The target was an HD domain-containing protein from Bacillaceae.

Target sequence: MKAGYEDDIIAAGILHDCVEDTELTIDQLKNVFGLKIASIVEGCSEPDKSLPWETRKEHSIEFLKGASEDIRAVACADKLHNIKSIIADFNQEGDKVWQRFNRGKVQQEWYYRSIAESLGHISRFPLVDDLKEEINRLFY

Starting nanobody: QVQLVESGGGLVQPGRSLRLSCAASGYPISDYVMAWYRQAPGKQRELVASILTSGSTYYADSVKGRFTISRDNGKNTVYLQMNSLKPEDTAVYYCNVIPDGYWGQGTQVTVSS

Structure prediction before any mutation:
């Protein structure tokens, strides 16, 4: 990452995907990788996927507003990666990209703009500025 | 059937205030994320503010510190208090229910000398 964050932040990003896609638990992460990485992964994870999309996103928006710098950095990098992927797909297929999402363009814009505000609330670090720039590129 | 009706727009001088209202019918607004958007002539709609089911609020950078979103669950109404208005705030303002994407008809705000 251009911001110079540690290998622990990169590892947490990779493991975040693993927890979401498998039955791997936070306690298992603590045992194998230690408290720092497990705490970052837990902070970036959505609590209950059976909840409505809006409820899950509200939880993330509120949590990240007060989260530690390491958690906010990992979450910001994850969102930046996701939005760059959406932009790449939009360049290939236009507005059809929105059909892949549980919600349409309006709801996705609300989410990304809200999460970016939360990530920069305590302190505005360069990765947040990068994220806001890509948000404007996609939605304007 | 869900219906959103915005009101409270008008012509005001720079530096003045307006309060917009969005009356909802068909479901309780307390259960949903509510938002205000605006669209200036020839521009795309932009998110202005939102209020979460918890009551937490979020604002676009361009209005932060000047606008306040709130709601009255008893009246099933969302408000946007707009202070220190600037010509750049001139737009049609819409309220929206984020989960369902329903839009009201909009209310015009014009800030001009």

Every structure and effect on binding described here was predicted, so each is a plausible guess rather than a measurement.

## Variant 1: N96E

The swap N96E, in the nanobody's CDR3 loop, was disfavored by the calculation. Asn96 had only grazed the target's Val106, yet with glutamate there the complex could not be modelled reliably. An added negative charge may have been unwelcome beside a hydrophobic side chain. The starting design remained the parent sequence, the best so far and the basis for the next variant.

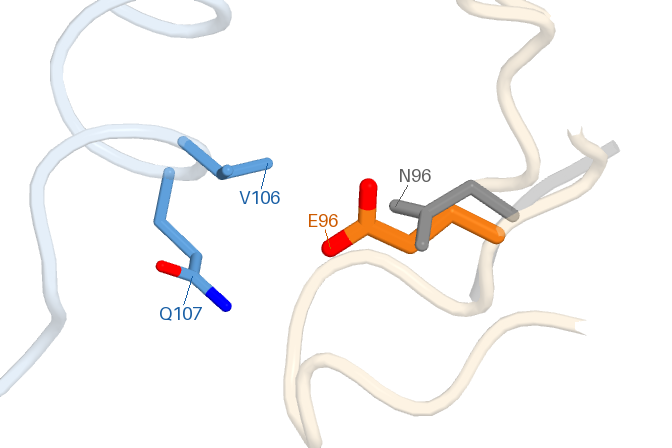
N96E near the target's Val106 and Gln107, with the old side chain in gray, the new one in orange and target residues in blue. Each close-up shows one of several predicted models, with close polar atoms joined by dashes; only those that persist from model to model count as bonds in the text.

## Variant 2: I98R

I98R, also in CDR3, was expected to hurt. Ile98 had rested against the target's Gln107 and Trp110 and made a backbone hydrogen bond to Gln107. The arginine variant had no dependable placement, perhaps because a long, charged side chain is a poor substitute for compact hydrocarbon against a tryptophan ring.

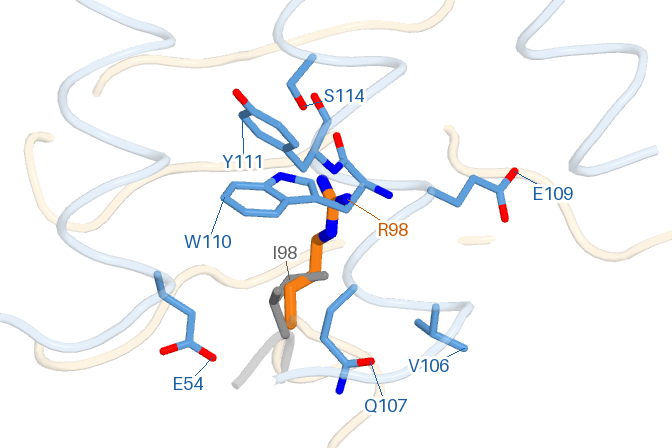
I98R laid onto the parent's pose, with target residues including Val106, Gln107 and Trp110.

## Variant 3: S54L

The calculation disfavored S54L in CDR2. The binder's Ser54 had hydrogen-bonded to the target's Glu62, which a leucine side chain cannot do. Replacing a polar partner with a greasy one may explain why the variant's binding mode was uncertain.

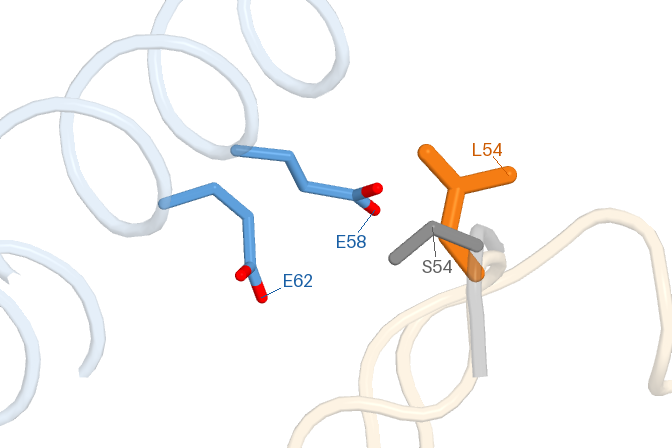
S54L beside the target's Glu58 and Glu62.

## Variant 4: V33I, L52D and Y58F

Combining V33I in CDR1 with L52D and Y58F in CDR2 was expected to hurt. In the parent sequence, Val33 lay against the target's Glu58 and Trp110, Leu52 against its Glu58 and Glu62, and Tyr58 just reached its Ser114. No reliable complex emerged, and the blame could not be assigned to any single swap.

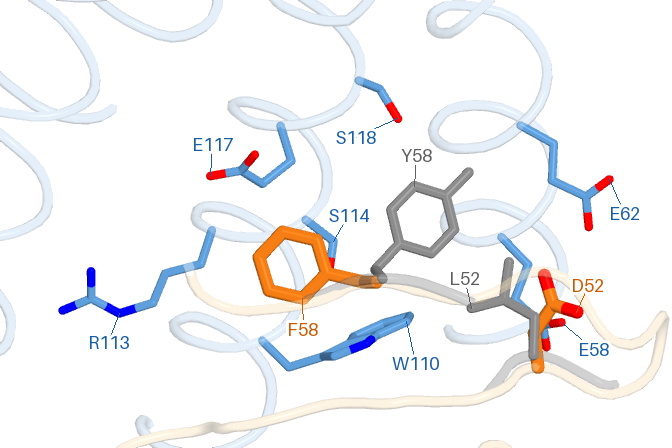
Y58F and L52D overlaid on the parent's pose, near target residues including Glu58, Glu62, Ser114 and Glu117.

## Variant 5: Y58F and P99Q

Y58F paired with P99Q in CDR3 was favored by the calculation, and both swaps entered the parent sequence. Where the binder's Tyr58 had only brushed the target's Ser114, Phe58 settled against both Ser114 and Glu117. Gln99 kept the contact that proline had made with the target's Glu54, while a salt bridge between framework Arg45 and the target's Glu109 was lost. Shedding the hydroxyl may have let the ring sit closer to the target helix, though neither swap was tested alone.

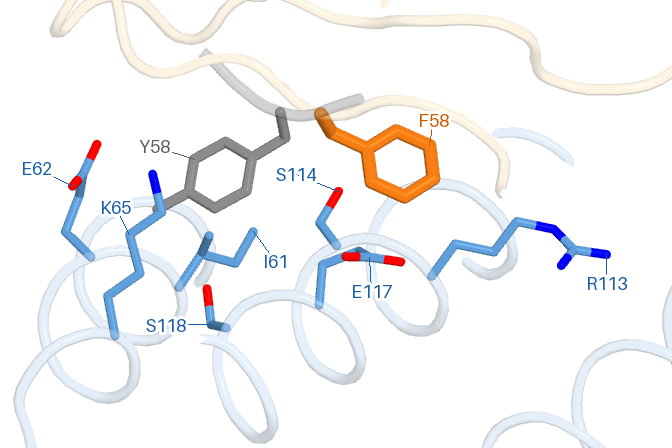
Y58F among target residues including Arg113, Ser114, Glu117 and Ser118.

## Variant 6: V33W

V33W was expected to hurt badly. The binder's small Val33 had fitted against the target's Glu58 and Trp110, and with tryptophan the nanobody could not be placed with any certainty. The double ring was probably too large for the space.

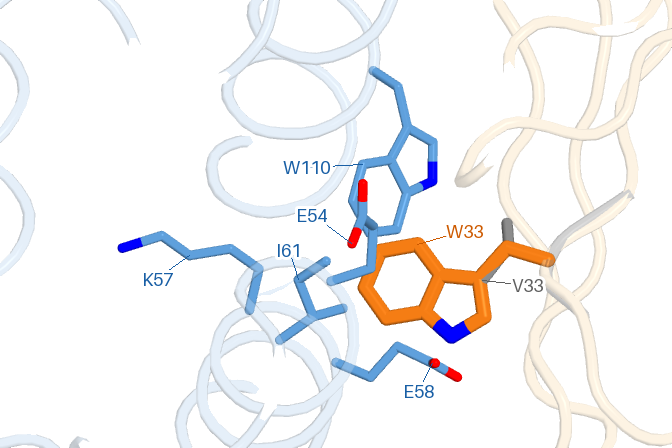
V33W superimposed on the parent's pose, with target residues including Glu54, Glu58 and Trp110.

## Variant 7: V33Y, S56W and I98M

The calculation strongly disfavored V33Y, S56W and I98M together, one swap in each CDR. The binder's Val33 and Ile98 had both touched the target's Trp110, and in this parent Ser56 hydrogen-bonded to the target's Glu62. The variant gave no trustworthy structure. Crowding by Tyr33 would fit the tryptophan result at that position, but either of the other swaps could have contributed.

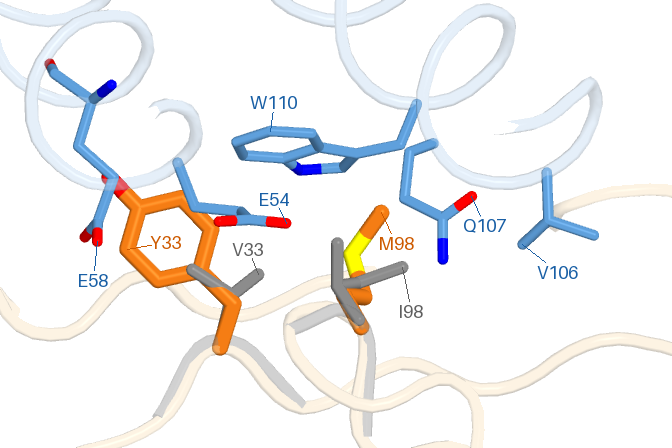
V33Y and I98M laid onto the parent's pose, near target residues including Glu58, Gln107 and Trp110.

## Variant 8: I98G

I98G was heavily disfavored by the calculation. Glycine could in principle keep Ile98's backbone hydrogen bond to the target's Gln107, but it has no side chain to cover the target's Trp110, and it makes a loop more flexible. Either effect could account for the lack of a well-defined complex.

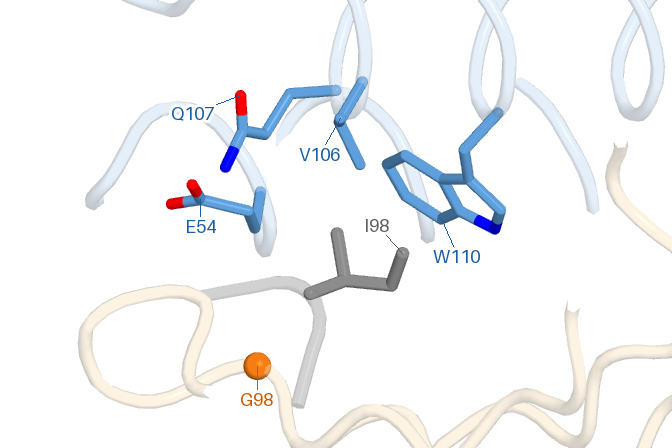
I98G overlaid on the parent's pose, beside the target's Glu54, Val106, Gln107 and Trp110.

## Variant 9: S50T

S50T in CDR2 was expected to help, and it was carried forward. In the parent sequence, Ser50 made only glancing contact with the target's Trp110 and Ser114, whereas Thr50 pressed against Trp110. The binder's Phe58 also gained contact with the target's Ser118. Threonine keeps serine's hydroxyl and adds a methyl group, which plausibly filled a small gap beside the tryptophan.

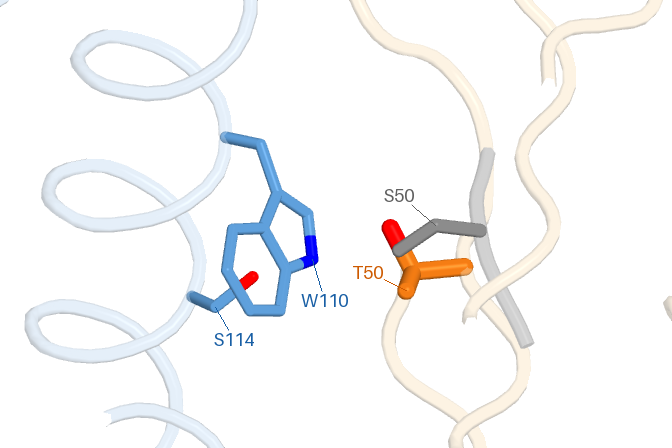
S50T next to the target's Trp110 and Ser114.

## Variant 10: Y59F

Y59F in CDR2 was expected to make little difference, and the parent sequence stayed as it was. Tyrosine and phenylalanine alike only skimmed the target's Glu117, suggesting that the hydroxyl did little at the interface. Framework Gln44 gained a hydrogen bond to the backbone of the target's Tyr140, with no evident benefit.

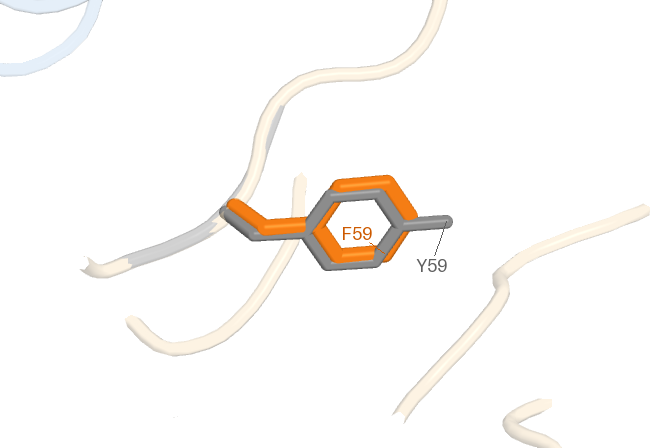
Y59F, with no target residue close enough to be drawn.

## Variant 11: S56N

The calculation disfavored S56N. Both serine and asparagine at this CDR2 position hydrogen-bonded to the target's Glu62, so the contacts did not explain the result.

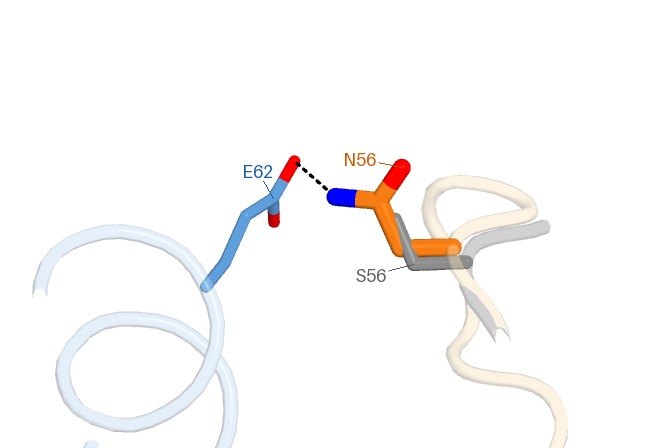
S56N beside the target's Glu62.

## Variant 12: I98S

I98S was expected to hurt severely. A small polar side chain replaced the hydrocarbon that had leaned on the target's Trp110, and the predicted arrangement became unreliable. Together with the arginine and glycine results, this suggested that Ile98 mattered for its hydrophobic shape, beyond its backbone bond to the target's Gln107.

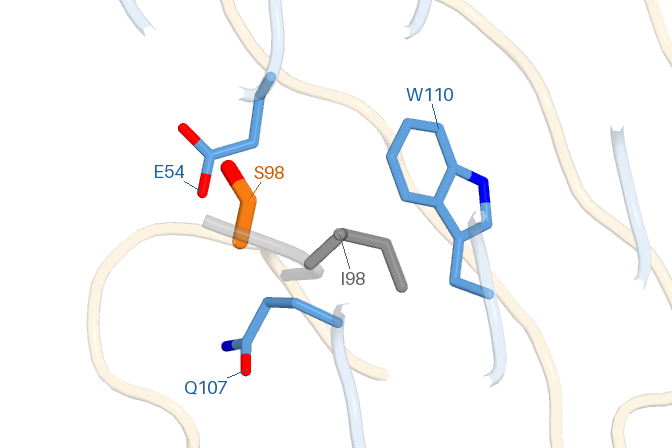
I98S superimposed on the parent's pose, with the target's Glu54, Gln107 and Trp110.

## Variant 13: V33I, T53R and S56N

V33I, T53R and S56N were jointly favored by the calculation, and all three joined the parent sequence. Ile33 kept valine's contacts with the target's Glu58 and Trp110 and also reached its Glu54. In CDR2, Arg53 retained threonine's packing and backbone hydrogen bond with the target's Glu58, traded the side-chain hydrogen bond for a salt bridge, and added a hydrogen bond to the target's Thr55. Asn56 only grazed the target's Glu62, losing serine's hydrogen bond, while the binder's Thr50 gained one to Trp110.

A positive charge suits this glutamate-rich helix, and isoleucine offers a little more reach than valine. Since S56N alone had been disfavored, the gain probably came from one or both of the other swaps.

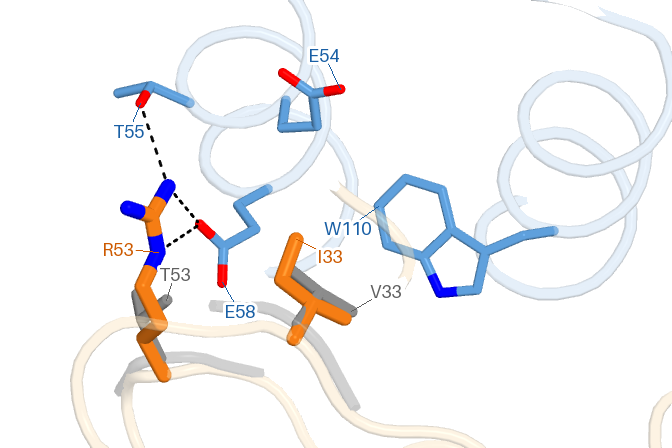
T53R and V33I with the target's Glu54, Thr55, Glu58 and Trp110.

## Variant 14: I33L

I33L was expected to hurt. Leucine touched the same target residues as isoleucine, namely Glu54, Glu58 and Trp110, so the contacts offered no explanation. One possibility is that this CDR1 position prefers a side chain that branches next to the backbone, as valine and isoleucine do.

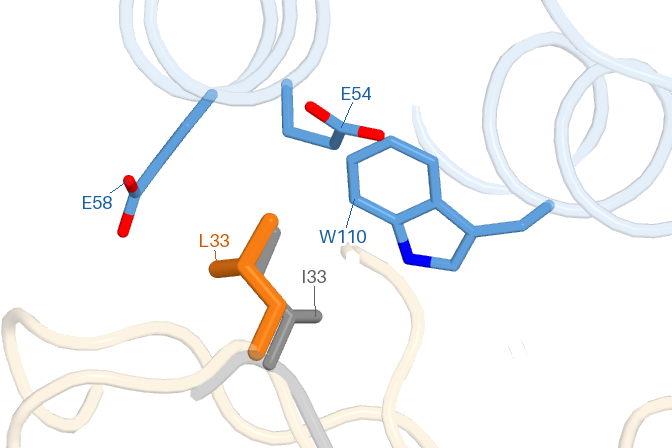
I33L beside the target's Glu54, Glu58 and Trp110.

## Variant 15: T50S and R53T

Restoring two original residues with T50S and R53T was strongly disfavored by the calculation. The swaps removed Thr50's methyl group beside the target's Trp110, along with the arginine that had bonded to the target's Thr55 and Glu58. No dependable complex remained. The earlier gain from S50T suggested that position 50 played a part, but the share due to position 53 was unknown.

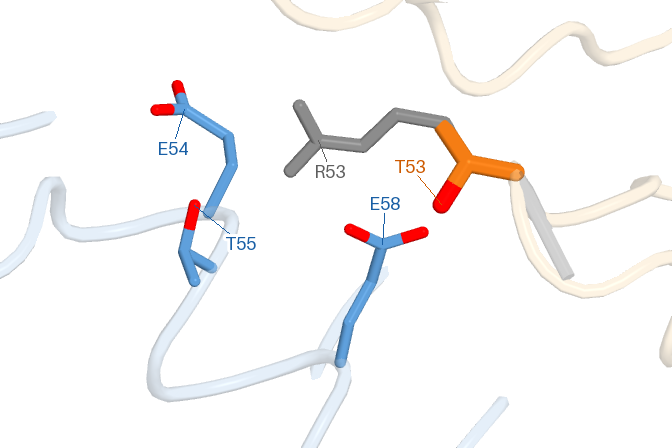
R53T laid onto the parent's pose, near the target's Glu54, Thr55 and Glu58.

## Variant 16: R53T, F58Y and I98F

Together, R53T, F58Y and I98F were expected to hurt greatly. The first removed the charge paired with the target's Glu58. The second returned a hydroxyl to a ring that by now lay against the target's Ile61, Lys65 and Ser118, and the third put a bulky ring where Ile98 had met the target's Trp110. Any of these could have been costly, and the modelled complex was too uncertain to tell them apart.

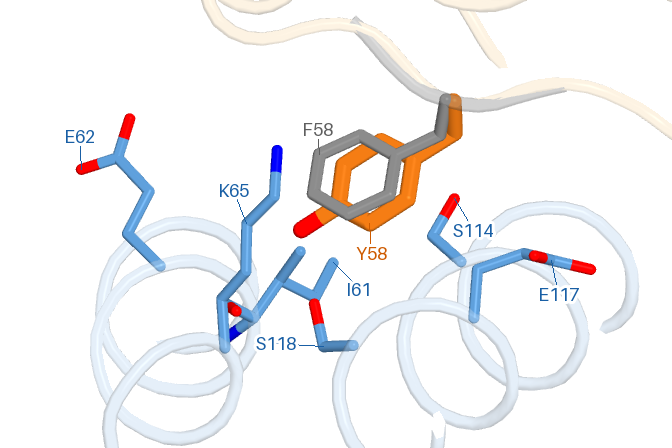
F58Y overlaid on the parent's pose, with target residues including Ile61, Lys65 and Ser118.

## Variant 17: I33H

The calculation sharply disfavored I33H. Ile33 had nestled among the target's Glu54, Glu58 and Trp110, and the histidine variant found no convincing fit. As with tryptophan, a rigid ring was probably a poor shape here, and histidine is also much more polar than isoleucine.

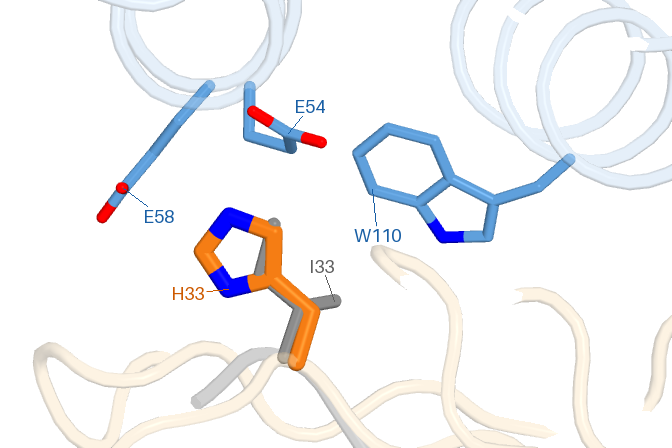
I33H superimposed on the parent's pose, beside the target's Glu54, Glu58 and Trp110.

## Variant 18: L52D

On its own, L52D was expected to help, and it was kept. Leu52 had lain against the target's Glu58 and Glu62. Asp52 still touched Glu58, bringing two negative charges close together, so the local contacts did not explain the gain.

Other parts of the interface shifted. Framework Leu47 left the target's Trp110 and Arg113 for its Glu109, and the binder's Thr50 lost its hydrogen bond to Trp110. The binder's Asn56 and Phe58 gained contacts with the target's Ile61 and Arg113, respectively. This resettling may have outweighed the repulsion. L52D had also been part of the disfavored fourth variant, so its effect may depend on the surrounding sequence.

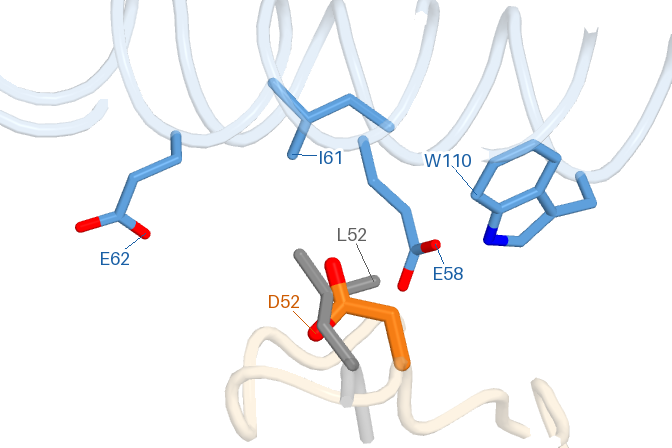
L52D with the target's Glu58, Ile61, Glu62 and Trp110.

## The resulting design

Variant 18 was the best overall, carrying V33I, S50T, L52D, T53R, S56N, Y58F and P99Q. The calculation strongly favored it over the starting nanobody, and its interface was predicted with confidence.

Final sequence: QVQLVESGGGLVQPGRSLRLSCAASGYPISDYIMAWYRQAPGKQRELVATIDRSGNTFYADSVKGRFTISRDNGKNTVYLQMNSLKPEDTAVYYCNVIQDGYWGQGTQVTVSS

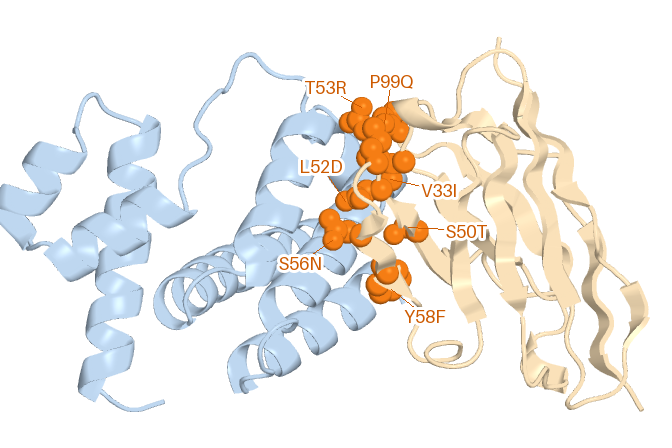
The whole final complex, with the target in pale blue, the binder in pale orange and side chains that differ from the start as orange spheres.

## What this target wants

The predictions favor compact, branched side chains around the target's Trp110: isoleucine at binder positions 33 and 98, and threonine at 50. Ile98 also provides a backbone hydrogen bond to the target's Gln107. Swaps to avoid are rings or even leucine at 33, and glycine, serine or arginine at 98. Glutamate at binder position 96 was also disfavored.

Along the target helix bearing Thr55, Glu58 and Glu62, the predictions lean toward polar partners. On the binder, that means serine over leucine at 54, and probably arginine at 53 for its salt bridge, although that swap was never isolated. Aspartate at 52 was favored in the final background despite its charge, so it needs rechecking in any other. Asn56 ended up hydrogen-bonded to the target's Glu62 and Lys65, but serine was preferred in the only direct comparison.

Near the target's Arg113 and Glu117, the favored designs carried phenylalanine at binder position 58, though its credit is shared with Gln99 beside the target's Glu54. Binder position 59 accepted either tyrosine or phenylalanine. Above all, the predictions favor a snug fit around the target's Trp110, with hydrogen-bonding side chains facing the acidic helix beside it.